# Mutating a nanobody against RsfS

The target was ribosomal silencing factor RsfS from Thermotogota: MDGNIREIVKILYDKEAADIVLLDVSEVSNLTSYFVIATANSDPHMEALRDGILDFLEKHNVPVIYYDKGKGYDWMVIDCGYFIVHIFSNRGREFYALEDLWLNAKRYDVEEIISL

The starting nanobody, numbered sequentially along its chain, was: QVQLQESGGGLVQAGGSLRLSCAASGSLFGILAEGWYRQAPGKEREFVAGINKRDKTIYADSVKGRFTISRDNAKNTVYLQMNSLKPEDTAVYYCAVLRFSRGMVGRGGIGDFNYWGQGTQVTVSS

This is the structural model for those sequences.
């Protein structure tokens, strides 16, 4: 796990995102290597999480392939190639249950990520 | 590619029942949710019912209590049981799925799916 993903998890944690999950999908998917998944509690909160992550990515010259602009999402995506950030609303997290596609993936606890 | 094939449409009298089926084939990995939409003549396509991988269901208010969505994972088939049909249920019914894949963009709503079948006509006569 590289430092960019660790810092993004820290940004989500410091901005009070809920249910932060890091999945290592590198051995079970050919789409990407990591999913960072979090839940926002409101539209402004989701936008703040996205914008905080984008600011970090720009300052550290991390390429962004695609990100969802605007507002009103139940599932927002920031695609950085070797990792993808998924920000859900509460109802989007519950309905889409993205992590259920990857039940065999390595899962990291947010407290482990932040303290190391 | 995921392929969706609807069946079970037809003509039925008001108060009657129909069961629609949607068989999925092809690239099935990454399906997060399945559902049904409908489009009546001169109207926009509207969400009818959805089911996720945890069997949580959602329904449009207009069909709650009358329609039931279900899934048979062994057959890769989704069903829509339609009871107490009304003339206003007349529409082309589309099976749809949300499939996660590389390059997928965000979703603006819970019933915002990205793959569609060809549709099956349901006609409810008075």
């Amino acid at each position: 796990m590289d430092g960019n993903i660790r810092e993004i998890v820290k940004i989500l944690y410091d901005k009070e995102a809920a249910d932060i999950v890091l999945l290592d999908v590198s051995e079970v998917s050919n789409l990407t290597s990591y999913f960072v998944i979090a839940t926002a509690n409101s539209d402004p909160h989701m936008e703040a999480l996205r914008d905080g992550i984008l600011d970090f990515l720009e300052k550290h010259n991390v390429p962004v392939i695609y990100y969802d602009k605007g507002k009103g999402y139940d599932w927002m995506v920031i695609d950085c190639g070797y990792f993808i950030v998924h920000i859900f609303s509460n109802r989007g997290r519950e309905f889409y249950a993205l992590e259920d596609l990857w039940l065999n993936a390595k899962r990291y606890d947010v407290e482990e990520i932040i303290s190391l | 590619q995921v392929q969706l094939q609807e069946s079970g449409g037809g003509l039925v009298q008001a108060g009657g029942s129909l069961r629609l089926s949607c068989a999925a084939s092809g690239s099935l990995f990454g399906i997060l949710a399945e559902g049904w939409y409908r489009q009546a003549p001169g109207k926009e396509r509207e969400f009818v019912a959805g089911i996720n991988k945890r069997d949580k269901t959602i329904y449009a208010d207009s069909v709650k209590g009358r329609f039931t969505i279900s899934r048979d994972n062994a057959k890769n088939t989704v069903y829509l049981q339609m009871n107490s049909l009304k003339p206003e249920d007349t529409a082309v019914y589309y099976c749809a799925v949300l499939r996660f894949s590389r390059g997928m963009v965000g979703r603006g709503g819970i019933g915002d799916f990205n793959y569609w079948g060809q549709g099956t006509q349901v006609t409810v006569s008075s």

Nothing here was measured; all structures and outcomes were computed predictions.

## Trial 1: alanine 33 to valine, valine 105 to arginine

These mutations strengthened predicted binding, giving a new template. In CDR1, Val33 kept alanine's contact with target Phe95 and also reached Tyr96, while Arg105 in CDR3 lay against target Tyr66 as valine had. Fuller coverage of the aromatic pair may have helped, though neither mutation was tested alone.

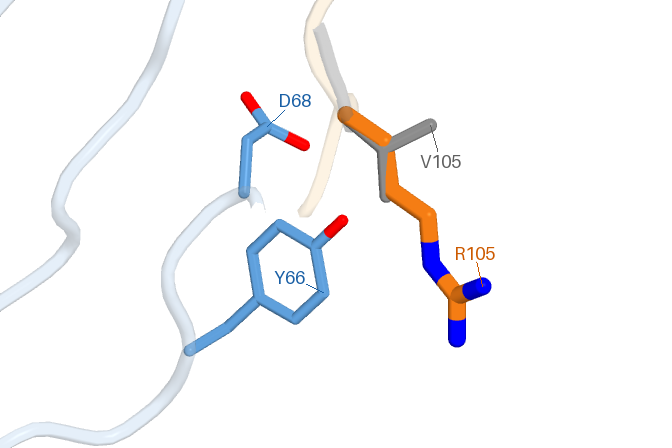
Valine 105 to arginine near target Tyr66 and Asp68, with the old side chain gray, the new one orange and target residues blue. The close-ups each come from a single predicted structure, whose polar contacts are dashed; the text follows the consensus of the predictions, so the two can differ.

## Trial 2: leucine 32 to threonine, arginine 54 to glutamate, glycine 106 to methionine

With these mutations, predicted affinity fell sharply. Thr32 lost leucine's contacts with target Trp75 and Leu98, and Glu54 replaced a salt bridge to target Asp100 with a like-charge pairing. Met106 touched target Trp75, but the backbone hydrogen bonds from binder positions 106 and 107 disappeared. Any of these could have hurt.

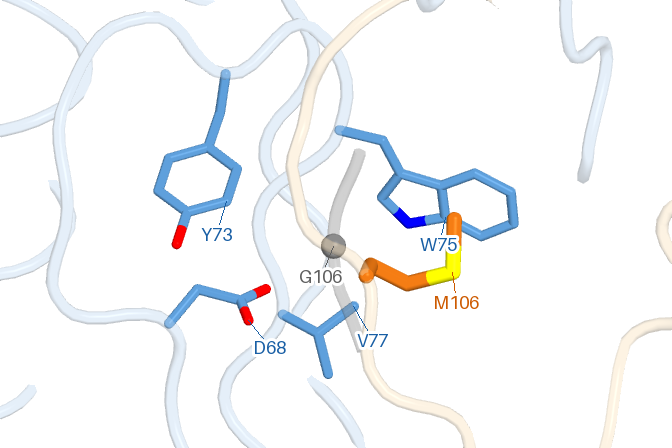
Glycine 106 to methionine near target Asp68 and Trp75.

## Trial 3: leucine 32 to phenylalanine, glycine 50 to asparagine, glycine 108 to leucine

The computed effect on binding was strongly unfavorable. Phe32 gained contact with target Tyr96, and Asn50 with Phe95, but CDR3 again lost backbone hydrogen bonds to target Asp68, Asp74 and Trp75. The added bulk may have displaced the loop.

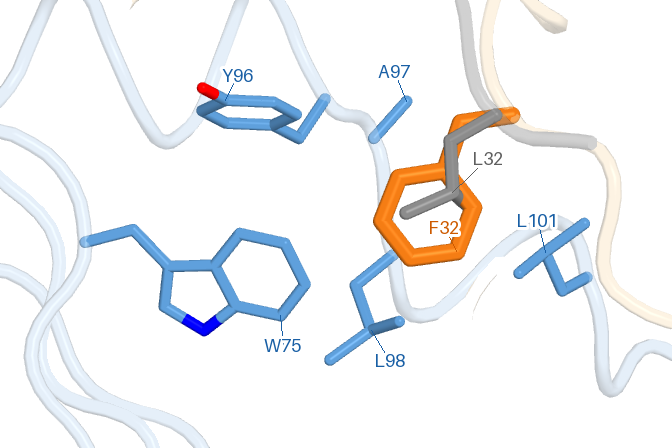
Leucine 32 to phenylalanine near target Trp75, Tyr96 and Leu98.

## Trial 4: leucine 32 to tyrosine, leucine 98 to phenylalanine, arginine 105 to serine

This set was evaluated for binding, and the prediction was strongly unfavorable. The nanobody could not be placed reliably, leaving no new contacts to interpret. Both binder leucines had touched target Trp75, so crowding by the rings was one possibility.

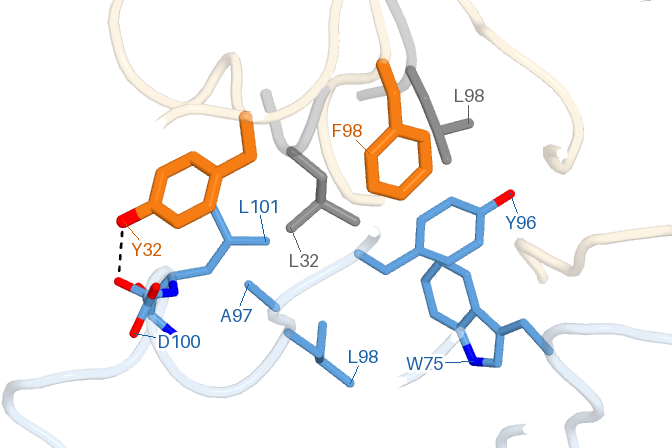
Leucine 32 to tyrosine and leucine 98 to phenylalanine near target Trp75 and Tyr96.

## Trial 5: phenylalanine 29 to serine

For predicted binding, this mutation was beneficial, and it joined the template. Phe29 in CDR1 had only grazed target Leu101 and Trp102, and serine made no lasting contact. The ring was apparently dispensable, but the contacts did not explain the gain.

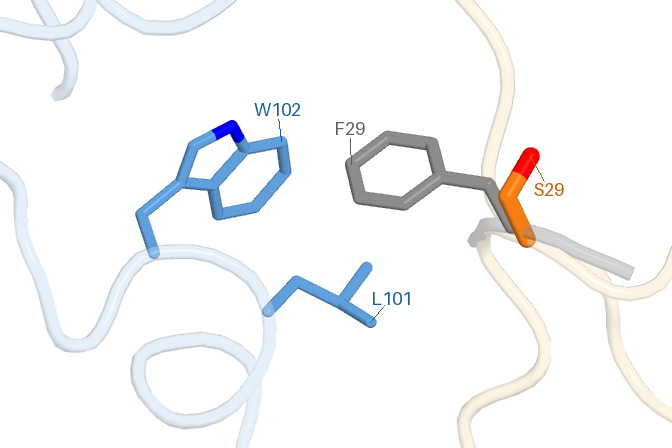
Phenylalanine 29 to serine near target Leu101 and Trp102.

## Trial 6: arginine 107 to threonine

This mutation weakened predicted binding. Thr107 kept the backbone bonds to target Asp74 and Trp75 and added a hydrogen bond to Tyr96, but no longer packed against Trp75. Binder Arg102 also lost its salt bridge to target Asp79, suggesting that the long side chain at 107 helped seat CDR3.

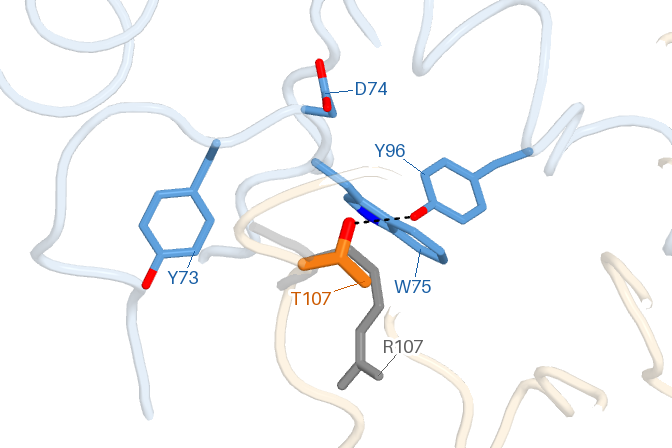
Arginine 107 to threonine near target Asp74, Trp75 and Tyr96.

## Trial 7: leucine 32 to isoleucine, glycine 108 to asparagine

With this pair, modelled affinity slipped. Ile32 traded target Leu98 for Tyr96, and the binder's own Leu98 lost target Trp75. Asn108 gained a hydrogen bond to the backbone of target Lys71. Isoleucine branches nearer the backbone than leucine and may have fitted the patch less well.

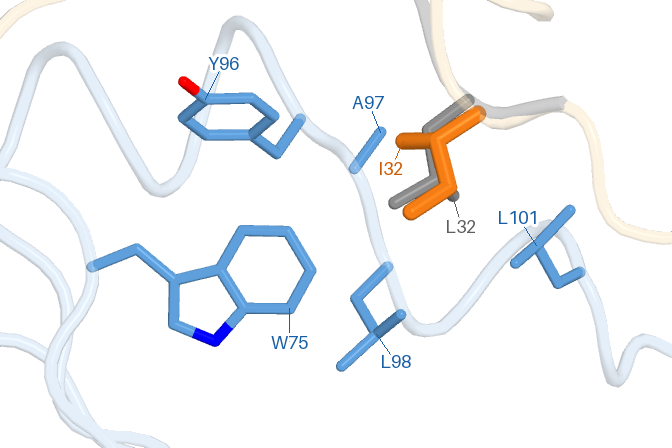
Leucine 32 to isoleucine near target Trp75, Tyr96 and Leu98.

## Trial 8: phenylalanine 100 to tyrosine, glycine 109 to valine, phenylalanine 113 to tyrosine

The predicted effect on binding was favorable, and all three CDR3 mutations entered the template. Tyr100 stayed in the pocket formed by target Phe35, Trp75, His86, Leu98 and Leu101. Val109 added packing against target Asp74, Arg91 and Phe95, and its backbone bond moved from Tyr96 to Asp74. Tyr113 merely brushed target Phe95. Valine's added surface was a plausible contributor, but its effect was not isolated.

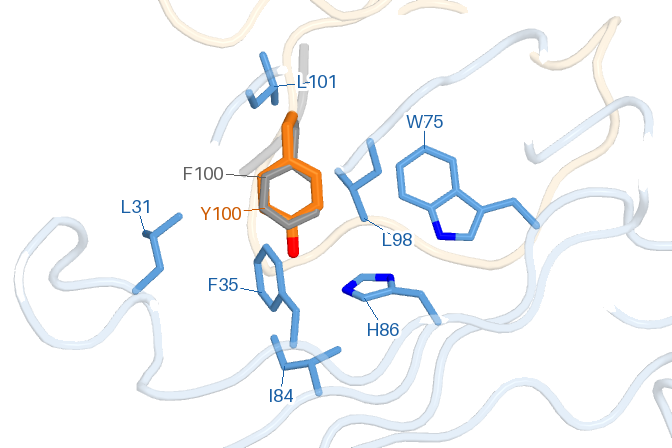
Phenylalanine 100 to tyrosine near target Phe35, Trp75 and His86.

## Trial 9: glycine 108 to asparagine, isoleucine 110 to phenylalanine

The computed call on binding was favorable, so the template took both mutations. Asn108 retained glycine's backbone bond to target Tyr96, Phe110 skimmed target Arg91, and binder Val109 gained contact with Tyr96. These small changes offered little explanation. Asn108 had also appeared in trial 7, hinting that Ile32 or the different background caused that loss.

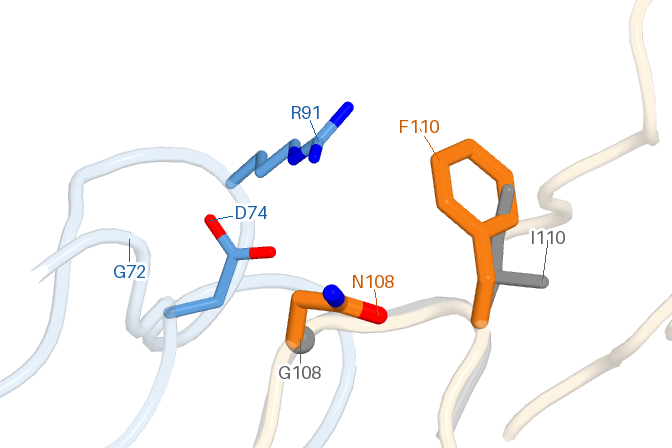
Glycine 108 to asparagine and isoleucine 110 to phenylalanine near target Asp74 and Arg91.

## Trial 10: arginine 102 to glutamine, asparagine 108 to histidine

For predicted binding, this pair was neutral and was not kept. Gln102 gave up the salt bridge to target Asp79 and hydrogen bonds to the Leu31 and Gly81 backbones, while His108 gained a hydrogen bond to target Arg91. Either the changes offset each other, or Arg102 mattered less than its contacts suggested.

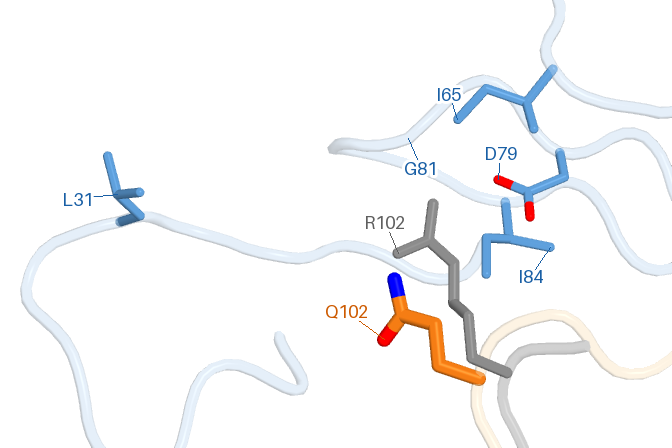
Arginine 102 to glutamine near target Leu31, Asp79 and Ile84.

## Trial 11: methionine 104 to valine

This mutation left predicted binding about the same, and the template stood. Both side chains rested against target Trp75, so a shorter hydrophobic group seemed sufficient.

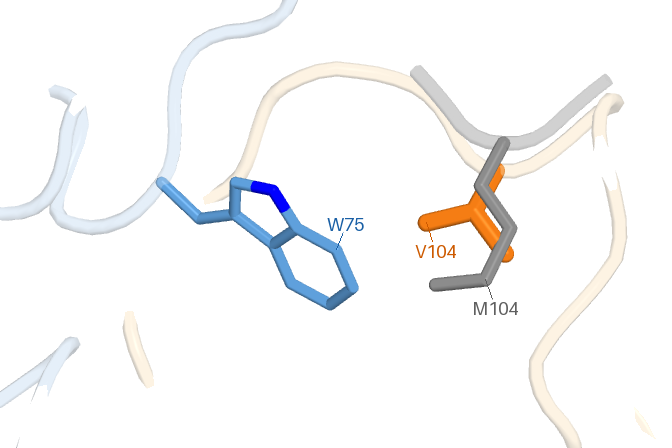
Methionine 104 to valine beside target Trp75.

## Trial 12: glycine 50 to serine, arginine 105 to asparagine

With these mutations, predicted affinity dropped steeply. Asn105 barely reached target Tyr66, where arginine had packed, while Ser50 in CDR2, like glycine, only grazed target Phe95. Lost packing was a possible cause, but both trials that replaced Gly50 fared badly, so that position was also suspect.

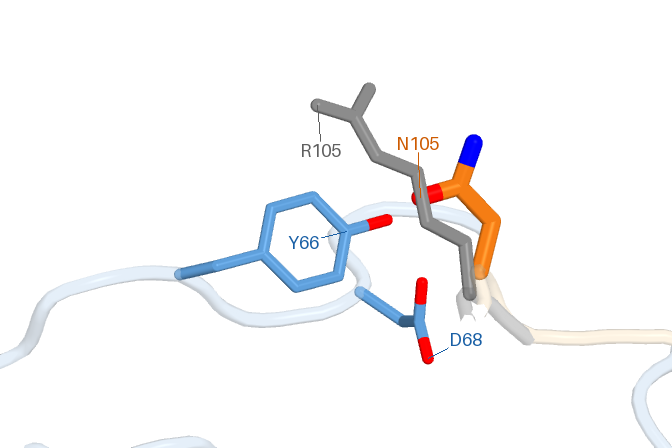
Arginine 105 to asparagine near target Tyr66 and Asp68.

## Trial 13: valine 33 to glycine, isoleucine 58 to valine

The modelled effect on binding was unfavorable. Gly33 lost target Tyr96 and hardly touched Phe95, whereas Val58 preserved isoleucine's contact with Phe95. Removing the hydrophobic side chain at 33 looked the likelier cause.

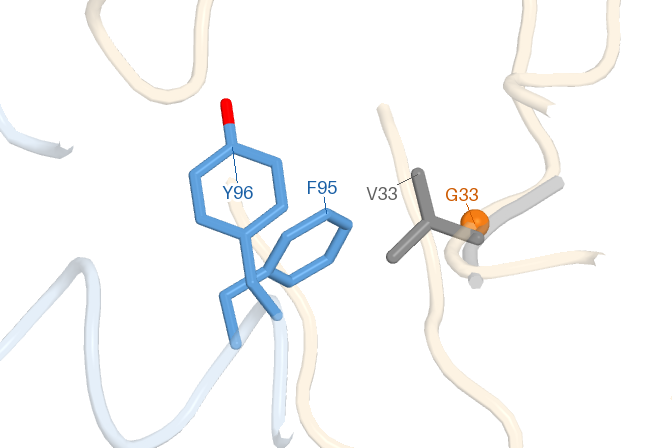
Valine 33 to glycine near target Phe95 and Tyr96.

## Trial 14: glycine 30 to valine, valine 33 to phenylalanine

When this pair was evaluated, the binding prediction was strongly unfavorable. Phe33 kept target Phe95 but lost Tyr96, perhaps because the ring was too large to sit as valine had. Binder position 30 still only brushed target Leu101, although losing glycine could have strained CDR1.

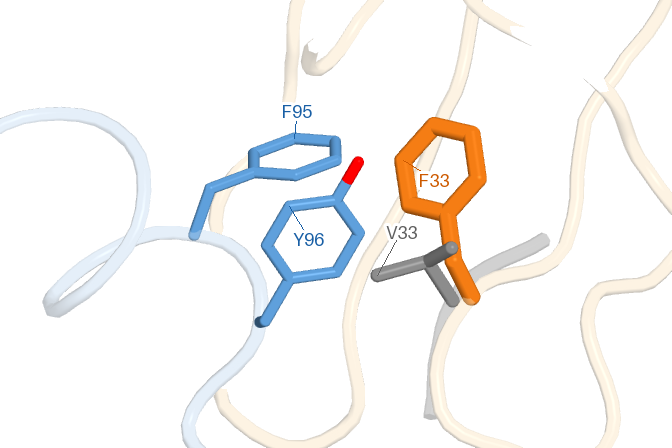
Valine 33 to phenylalanine near target Phe95 and Tyr96.

## Trial 15: arginine 105 to methionine

For predicted binding, this mutation was neutral, and arginine stayed. Methionine also lay against target Tyr66, suggesting that nonpolar contact with the ring mattered more than positive charge.

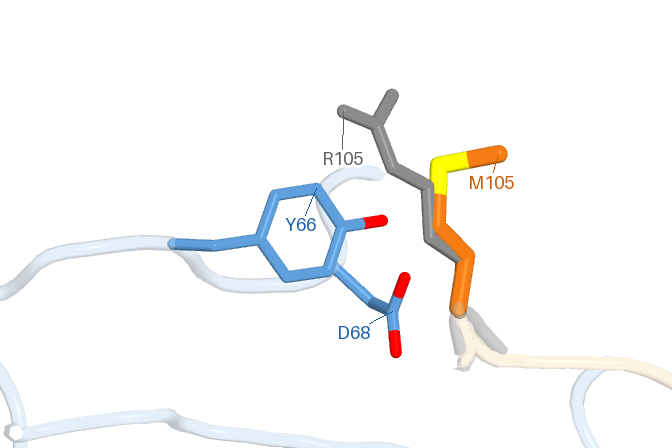
Arginine 105 to methionine near target Tyr66 and Asp68.

## Trial 16: valine 109 to leucine

This mutation left expected binding essentially unchanged and was not adopted. Leucine kept the backbone bond to target Asp74 and the packing against Asp74, Arg91, Phe95 and Tyr96. Its extra carbon found no new partner.

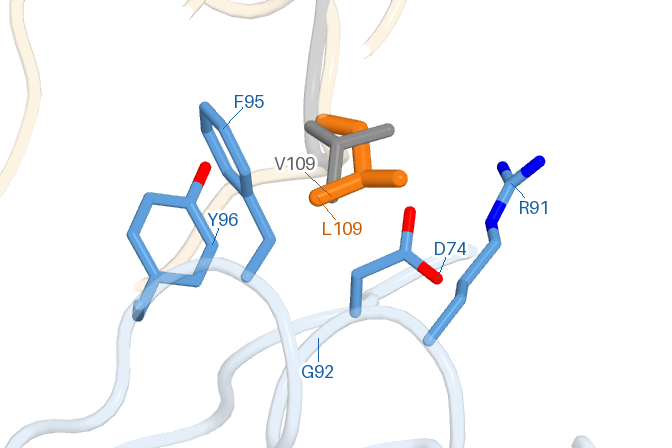
Valine 109 to leucine near target Asp74, Arg91, Phe95 and Tyr96.

## The resulting design and the target's preferences

The best design was the template from trial 9, predicted to bind far better than the start. It carried Ser29, Val33, Tyr100, Arg105, Asn108, Val109, Phe110 and Tyr113.

Its sequence was: QVQLQESGGGLVQAGGSLRLSCAASGSLSGILVEGWYRQAPGKEREFVAGINKRDKTIYADSVKGRFTISRDNAKNTVYLQMNSLKPEDTAVYYCAVLRYSRGMRGRNVFGDYNYWGQGTQVTVSS

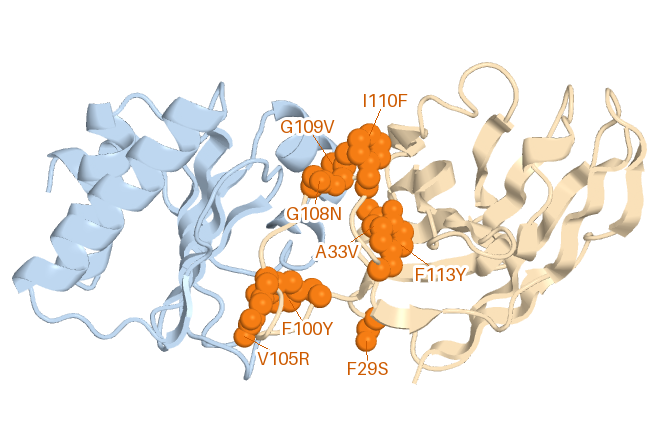
The whole final complex, with the target pale blue, the binder pale orange and side chains that differ from the start as orange spheres.

The predictions favored well-fitted hydrophobic side chains: leucine at binder position 32 against target Trp75, Leu98 and Leu101, and an aromatic ring at 100 in the adjoining pocket. Target Phe95 and Tyr96 suited valine at binder position 33 and valine or leucine at 109. Arginine or methionine at 105 covered target Tyr66, and methionine or valine at 104 served for Trp75.

They also favored keeping the backbone of binder residues 106 to 109 hydrogen-bonded to target Asp68, Asp74, Trp75 and Tyr96, with binder Arg107 against Trp75 and binder Arg54 paired with target Asp100.

The predictions argued against threonine at binder position 107. Less firmly, because these mutations came in combinations, they disfavored replacing Leu32 or Gly50, glycine or a large ring at 33, a negative charge at 54, and short polar side chains at 105.